# Side-chain replacements in a nanobody against Apiospora chloroperoxidase

The target is chloroperoxidase from Apiospora, possibly a single domain of it: MQYGIQDYIAFDTGLHAYLPHDGKNIDVTITKKALADALNIDEELGQFLFDNAITTNPVPNATAYSLKDLSNHNVLEHDASFSRQDAYFGPQDIFNRTIFAETQSYWHGPIINVTMAAAARQARIRTSNATNPQFSLSDLGSGFSLGEAAAYLIILGDRGSHTARRNVVEYLFENEKLPTELGWQRPQPVVTFDELRDVLDRIYNETDPDIRKLARRGMHG

The starting nanobody, numbered sequentially rather than by an antibody scheme: QVQLVESGGGLVQTGDSLRLSCAASGRLVRYYDLGWFRQAPGKERELVAAIRAGDGKTYYADFAKGRFTISRDNAKNMLYLRMSSLKPEDTAVYYCAAFGLPRIGYTPEEADYWGQGTQVTVSS

In silico complex, binder last:
């Protein structure tokens, strides 16, 4: 019960069944195994995700993080979430129906593609920038925002087309659980850093130039 | 935070070769794309070459193709630019740059971090 409120990033919360019950002392071995077992994520991408997660632990030379650490604002947690409000407005670590409704409004029809993912993401950035006087999105936060969009297309979708069934993606965000009940299966072949990078680059290419500039201004936007 | 320090610039003659180095340090630096830019007096900073994190795919400006080689050593966190067949037109300050995800192109506006630059002067 204590950790239900502390499951912060929709992608990471889909993994909570593969992580320690107390959400603590998550090291590189635990992280890589959870990502590989749940999502078929390769060694390099697993190492990349761990290297980012460990930065949320403020202890110098830390080798493990907690799920609570992942909620530290503007480390991995960032403004303009697809499903959660900016920290300025209040709790940013719980699903927010109003925020997610904006994201969903750009997912036209039963299939989400790269164009729709880009549109939803940049709309959230525009809205956050216009309404949040402390809006900021660092280079790392921007990269993770794009990576989260690429991830739901790759992990929940078709590897050849990089499209995903809308209801499967909605299930993940709304329930914070892997959508096995809807027939989703662990991805094949393995999910690599290079594939994730290629898809997030495509999403960025379809992002308006003014949003690209805004999203890369750093933490104090 | 990424820190970039260039070295290896200097005065050379037309036709010479020169290798520039950039020491890249900081948390997560191995996941950044790295690149070389140059700026001649009175001109805008322009891409010379870039190298992608992960698969190491390389990109070259037209003037650099066939003459310059970019390479990266992740174990040492070093970026290199080997320049051959140097011309007076290559005279510029050369900058190392780092790009966080994502990338489409490598423009000065897209770079997140810069080095201080190293002068290359090619005499006639």
């Amino acid at each position: 019960m204590q950790y239900g409120i502390q499951d912060y990033i929709a992608f990471d919360t889909g993994l909570h069944a593969y992580l320690p019950h107390d959400g603590k002392n998550i090291d590189v071995t635990i992280t890589k195994k959870a990502l590989a077992d749940a999502l078929n994520i390769d060694e390099e991408l697993g190492q990349f995700l761990f290297d980012n997660a460990i930065t949320t632990n403020p202890v110098p030379n830390a080798t493990a993080y907690s799920l609570k650490d992942l909620s530290n604002h503007n480390v991995l947690e960032h403004d303009a979430s697809f499903s959660r409000q900016d920290a300025y407005f209040g709790p940013q670590d719980i699903f927010n129906r109003t925020i997610f409704a904006e994201t969903q409004s750009y997912w036209h029809g039963p299939i989400i593609n790269v164009t729709m993912a880009a549109a939803a993401r940049q709309a959230r950035i525009r809205t956050s920038n216009a309404t949040n006087p402390q809006f900021s999105l660092s280079d790392l936060g921007s990269g993770f925002s794009l990576g989260e969009a690429a991830a739901y297309l790759i992990i929940l979708g078709d590897r050849g087309s990089h499209t995903a069934r809308r209801n499967v993606v909605e299930y993940l965000f709304e329930n914070e659980k892997l959508p096995t009940e809807l027939g989703w299966q662990r991805p094949q072949p393995v999910v690599t850093f290079d594939e994730l990078r290629d898809v997030l680059d495509r999403i960025y290419n379809e992002t308006d130039p003014d949003i690209r500039k805004l999203a890369r201004r750093g933490m104090h936007g | 935070q990424v820190q970039l320090v260039e070295s290896g610039g200097g005065l050379v003659q037309t036709g010479d070769s020169l290798r520039l180095s950039c020491a890249a340090s900081g948390r997560l630096v191995r996941y950044y794309d790295l690149g070389w830019f140059r700026q001649a007096p009175g001109k805008e900073r322009e891409l010379v070459a870039a190298i992608r994190a992960g698969d190491g795919k390389t990109y070259y400006a037209d003037f650099a193709k066939g003459r310059f080689t970019i390479s990266r050593d992740n174990a040492k966190n070093m970026l290199y630019l080997r320049m051959s067949s140097l011309k007076p037109e290559d005279t510029a300050v050369y900058y190392c740059a780092a790009f966080g995800l994502p990338r489409i192109g490598y423009t000065p506006e897209e770079a997140d971090y810069w080095g201080q630059g190293t002068q290359v002067t090619v005499s006639s």

None of these binders has been made or assayed, so all structures and effects on binding are predictions.

Mutant 1. R103S, in CDR3, is predicted to weaken binding greatly. The binder's R103 hydrogen-bonds through its backbone to target D201 and lies near the like charge of target R216. Serine could in principle keep that bond and ease the repulsion, yet the mutant has no reliable modelled pose. The contacts do not explain the loss.

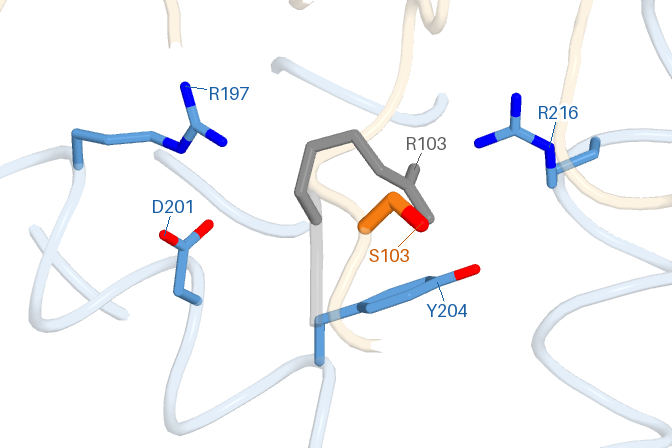
R103S beside target R197, D201, Y204 and R216, with the old side chain gray, the new one orange and target residues blue. Throughout, dashed lines are the polar contacts of just the one model drawn; the description keeps to bonds found in a majority of the models.

Mutant 2. R27K and L28I, together in CDR1, sharply reduce predicted binding. In the starting design, R27 rests against target T55, and L28 against target D51, N52 and L140. The mutant cannot be placed with confidence. Both replacements conserve charge, so shape may matter here, though neither can be blamed alone.

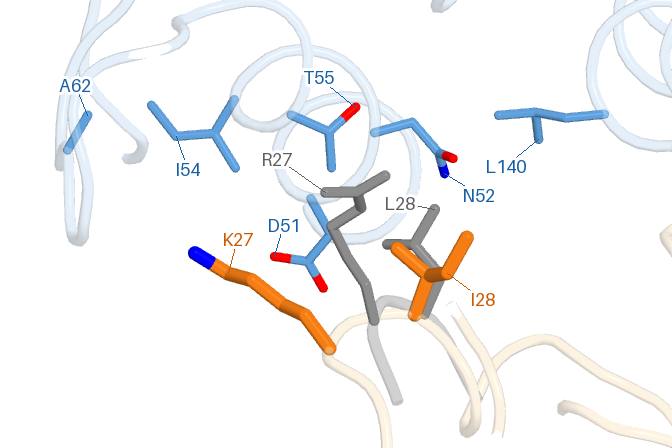
R27K and L28I with target D51, N52, I54, T55, A62 and L140.

Mutant 3. With G54M in CDR2, predicted binding is essentially unchanged. Glycine only grazes target E44, F193 and D194, whereas methionine settles against F193, and binder R52 gains a salt bridge to D194. However, binder L101 loses F193 and binder D55 loses its backbone hydrogen bond to D194. Gains and losses may cancel, and glycine stays.

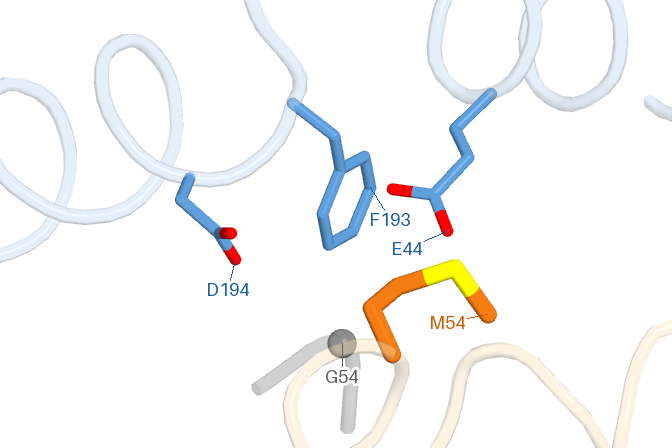
G54M with target E44, F193 and D194.

Mutant 4. E110M, in CDR3, is strongly disfavored by the calculation. E110 makes a backbone hydrogen bond to target R216, and with methionine no dependable pose emerges. A negative side chain may suit the neighborhood of that arginine, but the backbone contact alone does not account for the result.

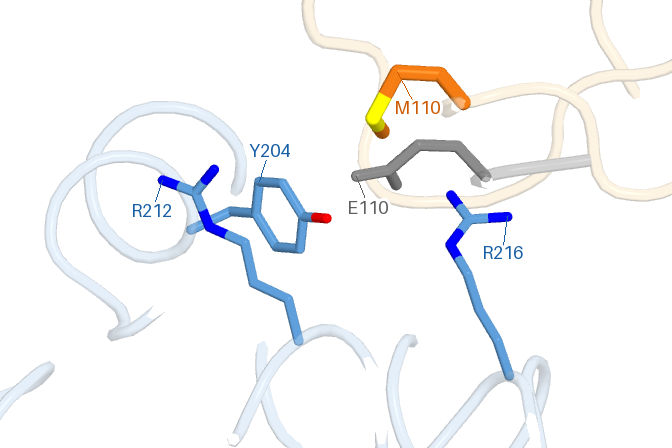
E110M with target Y204, R212 and R216.

Mutant 5. The CDR1 replacement L28K is predicted to diminish binding severely. Leucine fits against target D51, N52 and L140, while the lysine mutant finds no convincing placement. Although lysine might seem a natural partner for D51, its long, charged side chain is probably hard to accommodate here.

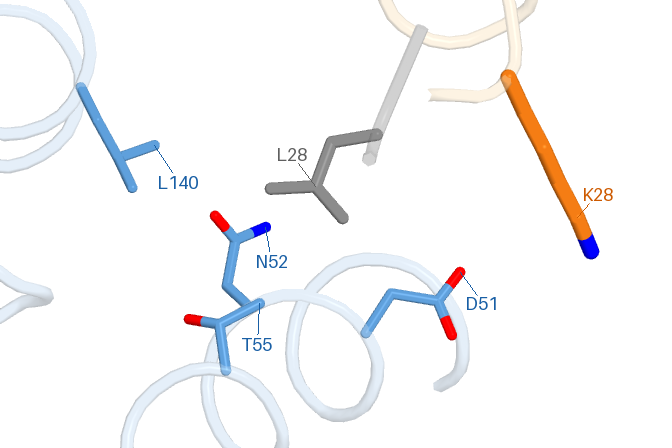
L28K laid onto the earlier design's pose, with target D51, N52, T55 and L140.

Mutant 6. D33Y, also in CDR1, reduces predicted binding. D33 forms a salt bridge with target R197, which neutral tyrosine cannot reproduce, and the mutant's pose is uncertain. Lost charge, added bulk or both could be responsible. The starting sequence remains the working design.

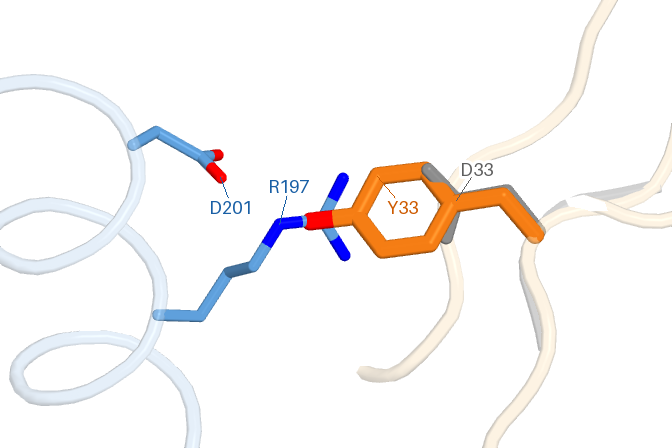
D33Y laid onto the earlier design's pose, with target R197 and D201.

Mutant 7. P102G, in CDR3, is predicted to strengthen binding greatly. Proline lies against target L146, L200 and Y204, which glycine merely brushes. Elsewhere, binder R52 gains a salt bridge to target D201, and binder L28 and Y32 reach target T55 and D139, respectively. Losses include the bond from binder R103 to D201 and the salt bridge from binder D112 to target R216. Glycine's flexibility may let the whole binder seat itself better. P102G enters the working design.

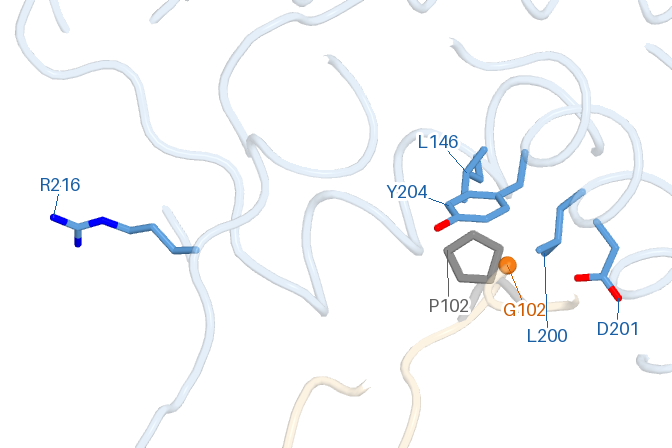
P102G with target L146, L200, D201, Y204 and R216.

Mutant 8. Y31R, in CDR1, is disfavored by the calculation. Tyrosine contacts target F48 and D51 and hydrogen-bonds to D51. Arginine instead lies against target L140 and F144, and binder Y32 also picks up L140. These contacts apparently do not make up for an aromatic ring beside F48 and a hydrogen bond to D51, so Y31 stays.

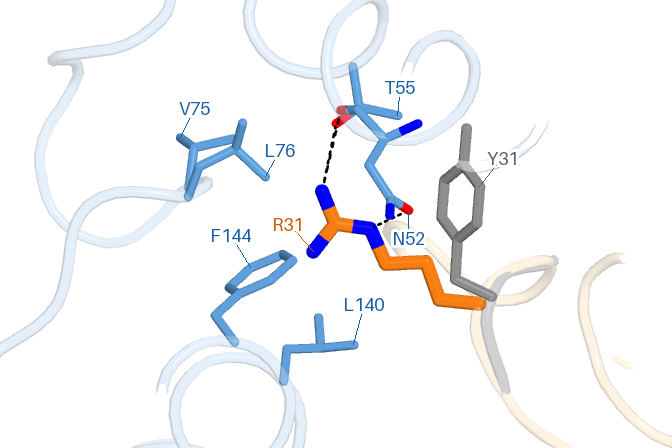
Y31R, with the old binder laid onto the new pose, among target N52, T55, V75, L76, L140 and F144.

Mutant 9. Combining R52Y in CDR2 with L101Y in CDR3 is predicted to weaken binding drastically. R52 forms salt bridges with target D198 and D201, while L101 nestles against target G143, R197 and L200. The mutant yields no trustworthy pose. Removing the positive charge and crowding the leucine's site are both plausible causes, and this pair cannot separate them.

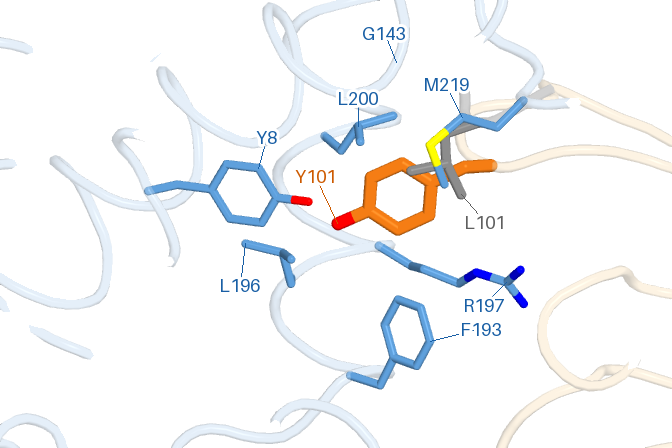
L101Y with target Y8, G143, F193, L196, R197, L200 and M219.

Mutant 10. With L28N in CDR1, predicted binding is improved. Leucine touches target D51, N52, T55 and L140, whereas asparagine concentrates on D51 and hydrogen-bonds to its backbone. Binder L101 also gains target F48, and binder A111 makes a backbone hydrogen bond to target R216. Unlike lysine or isoleucine, asparagine branches where leucine does, so it may add a polar contact while preserving the fit. L28N is carried forward.

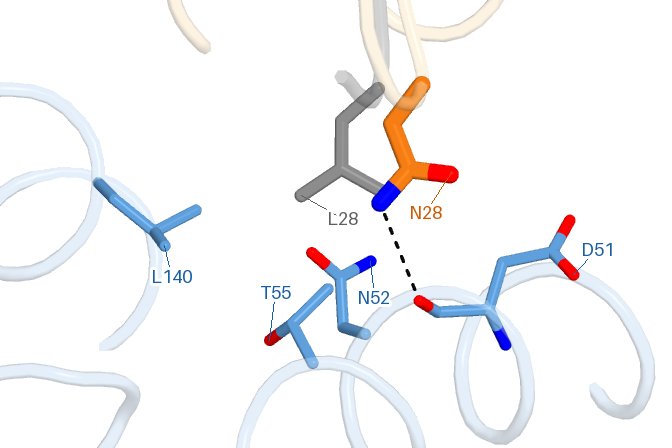
L28N with target D51, N52, T55 and L140.

Mutant 11. R30V and D33S, both in CDR1, are predicted to diminish binding. R30 forms a salt bridge with target D51, and D33 with target R197, but neither new residue keeps a steady contact. In CDR2, R52 also lets go of target D198, and D55 of target D194. Lost charge pairing probably contributes, although each replacement's share is unknown.

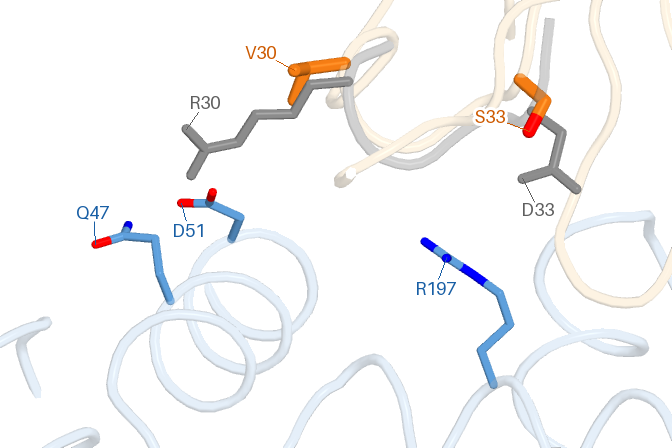
R30V and D33S with target Q47, D51 and R197.

Mutant 12. A53P in CDR2 and D112W in CDR3 are together predicted to boost binding. Proline presses against target R197, which alanine scarcely reaches. D112 touches target M219 and the like-charged D139, whereas tryptophan spreads over target D139, L140 and R216. The pose shifts: binder N28 trades target D51 for F48 and a hydrogen bond to N52, and binder Y31 reaches target E44. Binder D33 loses its salt bridge to R197, so that pairing seems dispensable in this pose. Broader packing and reduced repulsion may explain the gain, but neither replacement is isolated. Both join the working design.

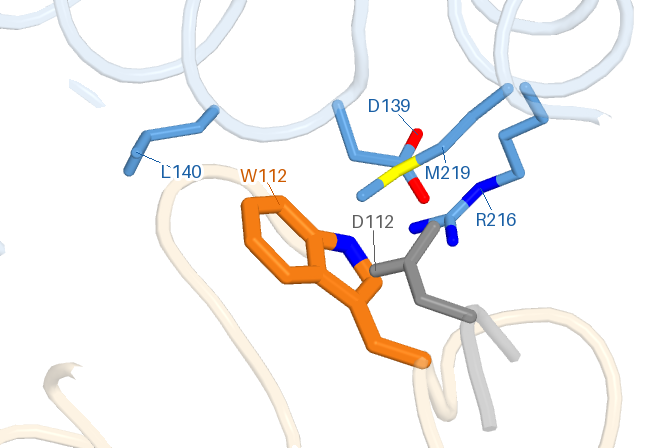
D112W with target D139, L140, R216 and M219.

Mutant 13. D55N in CDR2 and A111Y in CDR3 together reduce predicted binding. Asparagine keeps the packing and backbone hydrogen bond with target D194 while removing a like-charge pairing, and tyrosine, like alanine, only skims target R216. These local contacts do not explain the outcome. Farther away, binder R52 and L101 gain contacts, but N28 loses target F48 and Y31 loses target E44 and Q47, which suggests a loosened CDR1.

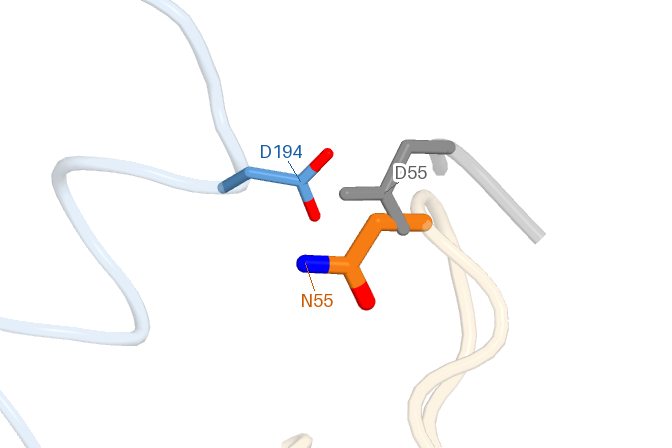
D55N with target D194.

Mutant 14. G102P with R103P, in CDR3, is heavily disfavored by the calculation. In the working design, G102 lightly touches target L146, L200, D201 and Y204, and R103 again has its backbone hydrogen bond to D201. The mutant cannot be positioned reliably. Adjacent prolines probably stiffen the loop, consistent with mutant 7, and proline has no backbone NH to donate. The two effects cannot be separated here.

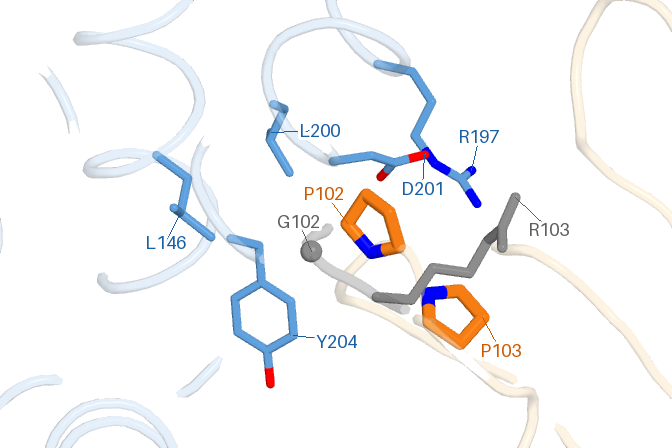
G102P and R103P with target L146, R197, L200, D201 and Y204.

Mutant 15. I104V, in CDR3, leaves predicted binding about the same. Isoleucine contacts target Y204, N205 and R212, and the shorter valine keeps Y204 and N205. The reach to R212 therefore seems to add little. The working design retains isoleucine.

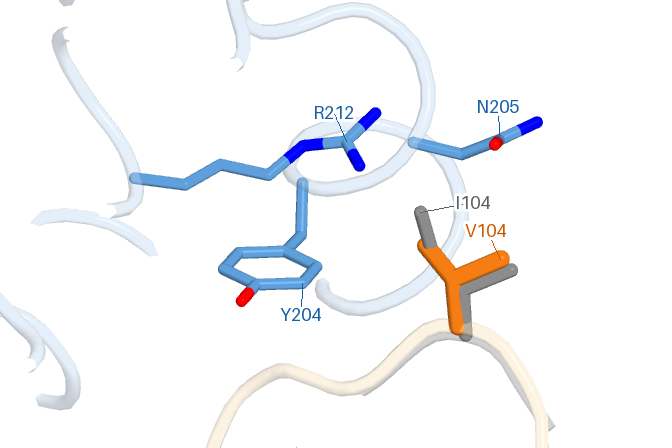
I104V with target Y204, N205 and R212.

The best design overall is mutant 12, which carries L28N, A53P, P102G and D112W. Its interface is modelled with confidence, and its predicted binding is far stronger than that of the starting nanobody.

Its sequence is: QVQLVESGGGLVQTGDSLRLSCAASGRNVRYYDLGWFRQAPGKERELVAAIRPGDGKTYYADFAKGRFTISRDNAKNMLYLRMSSLKPEDTAVYYCAAFGLGRIGYTPEEAWYWGQGTQVTVSS

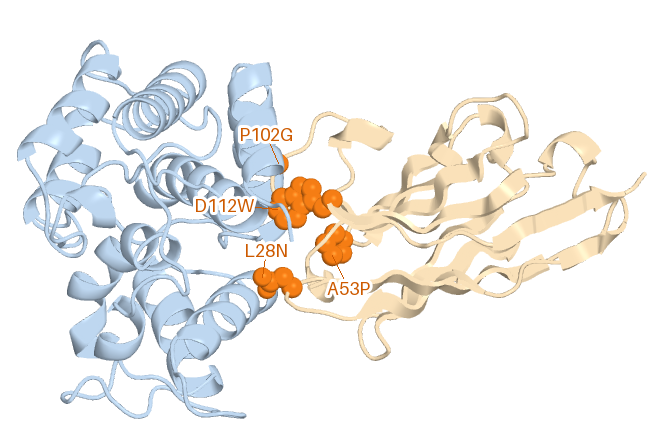
The whole final complex, with the target pale blue, the binder pale orange and the side chains that differ from the start as orange spheres.

Against this target, the predictions favor a CDR1 with tyrosine at 31, against target F48 and D51, and a compact, neutral, polar residue at 28, near target N52. In CDR2, the favored design pairs arginine at 52 with target D198 and bonds the backbone of 55 to target D194. In CDR3, it has leucine at 101 against target F193 and L200, flexible glycine at 102, and isoleucine at 104 against target Y204, where valine does about as well. Proline at 53, on target R197, and tryptophan at 112, over target D139, L140 and R216, are favored as a pair.

The predictions argue against lysine at binder position 28, arginine at 31, tyrosine at 33 and proline at 102, and against removing the charges at 30 and 33 together or placing tyrosines at both 52 and 101. They also favor keeping binder R103 and E110: although their starting hydrogen bonds run through the backbone, the replacement tried at each sharply reduces predicted binding.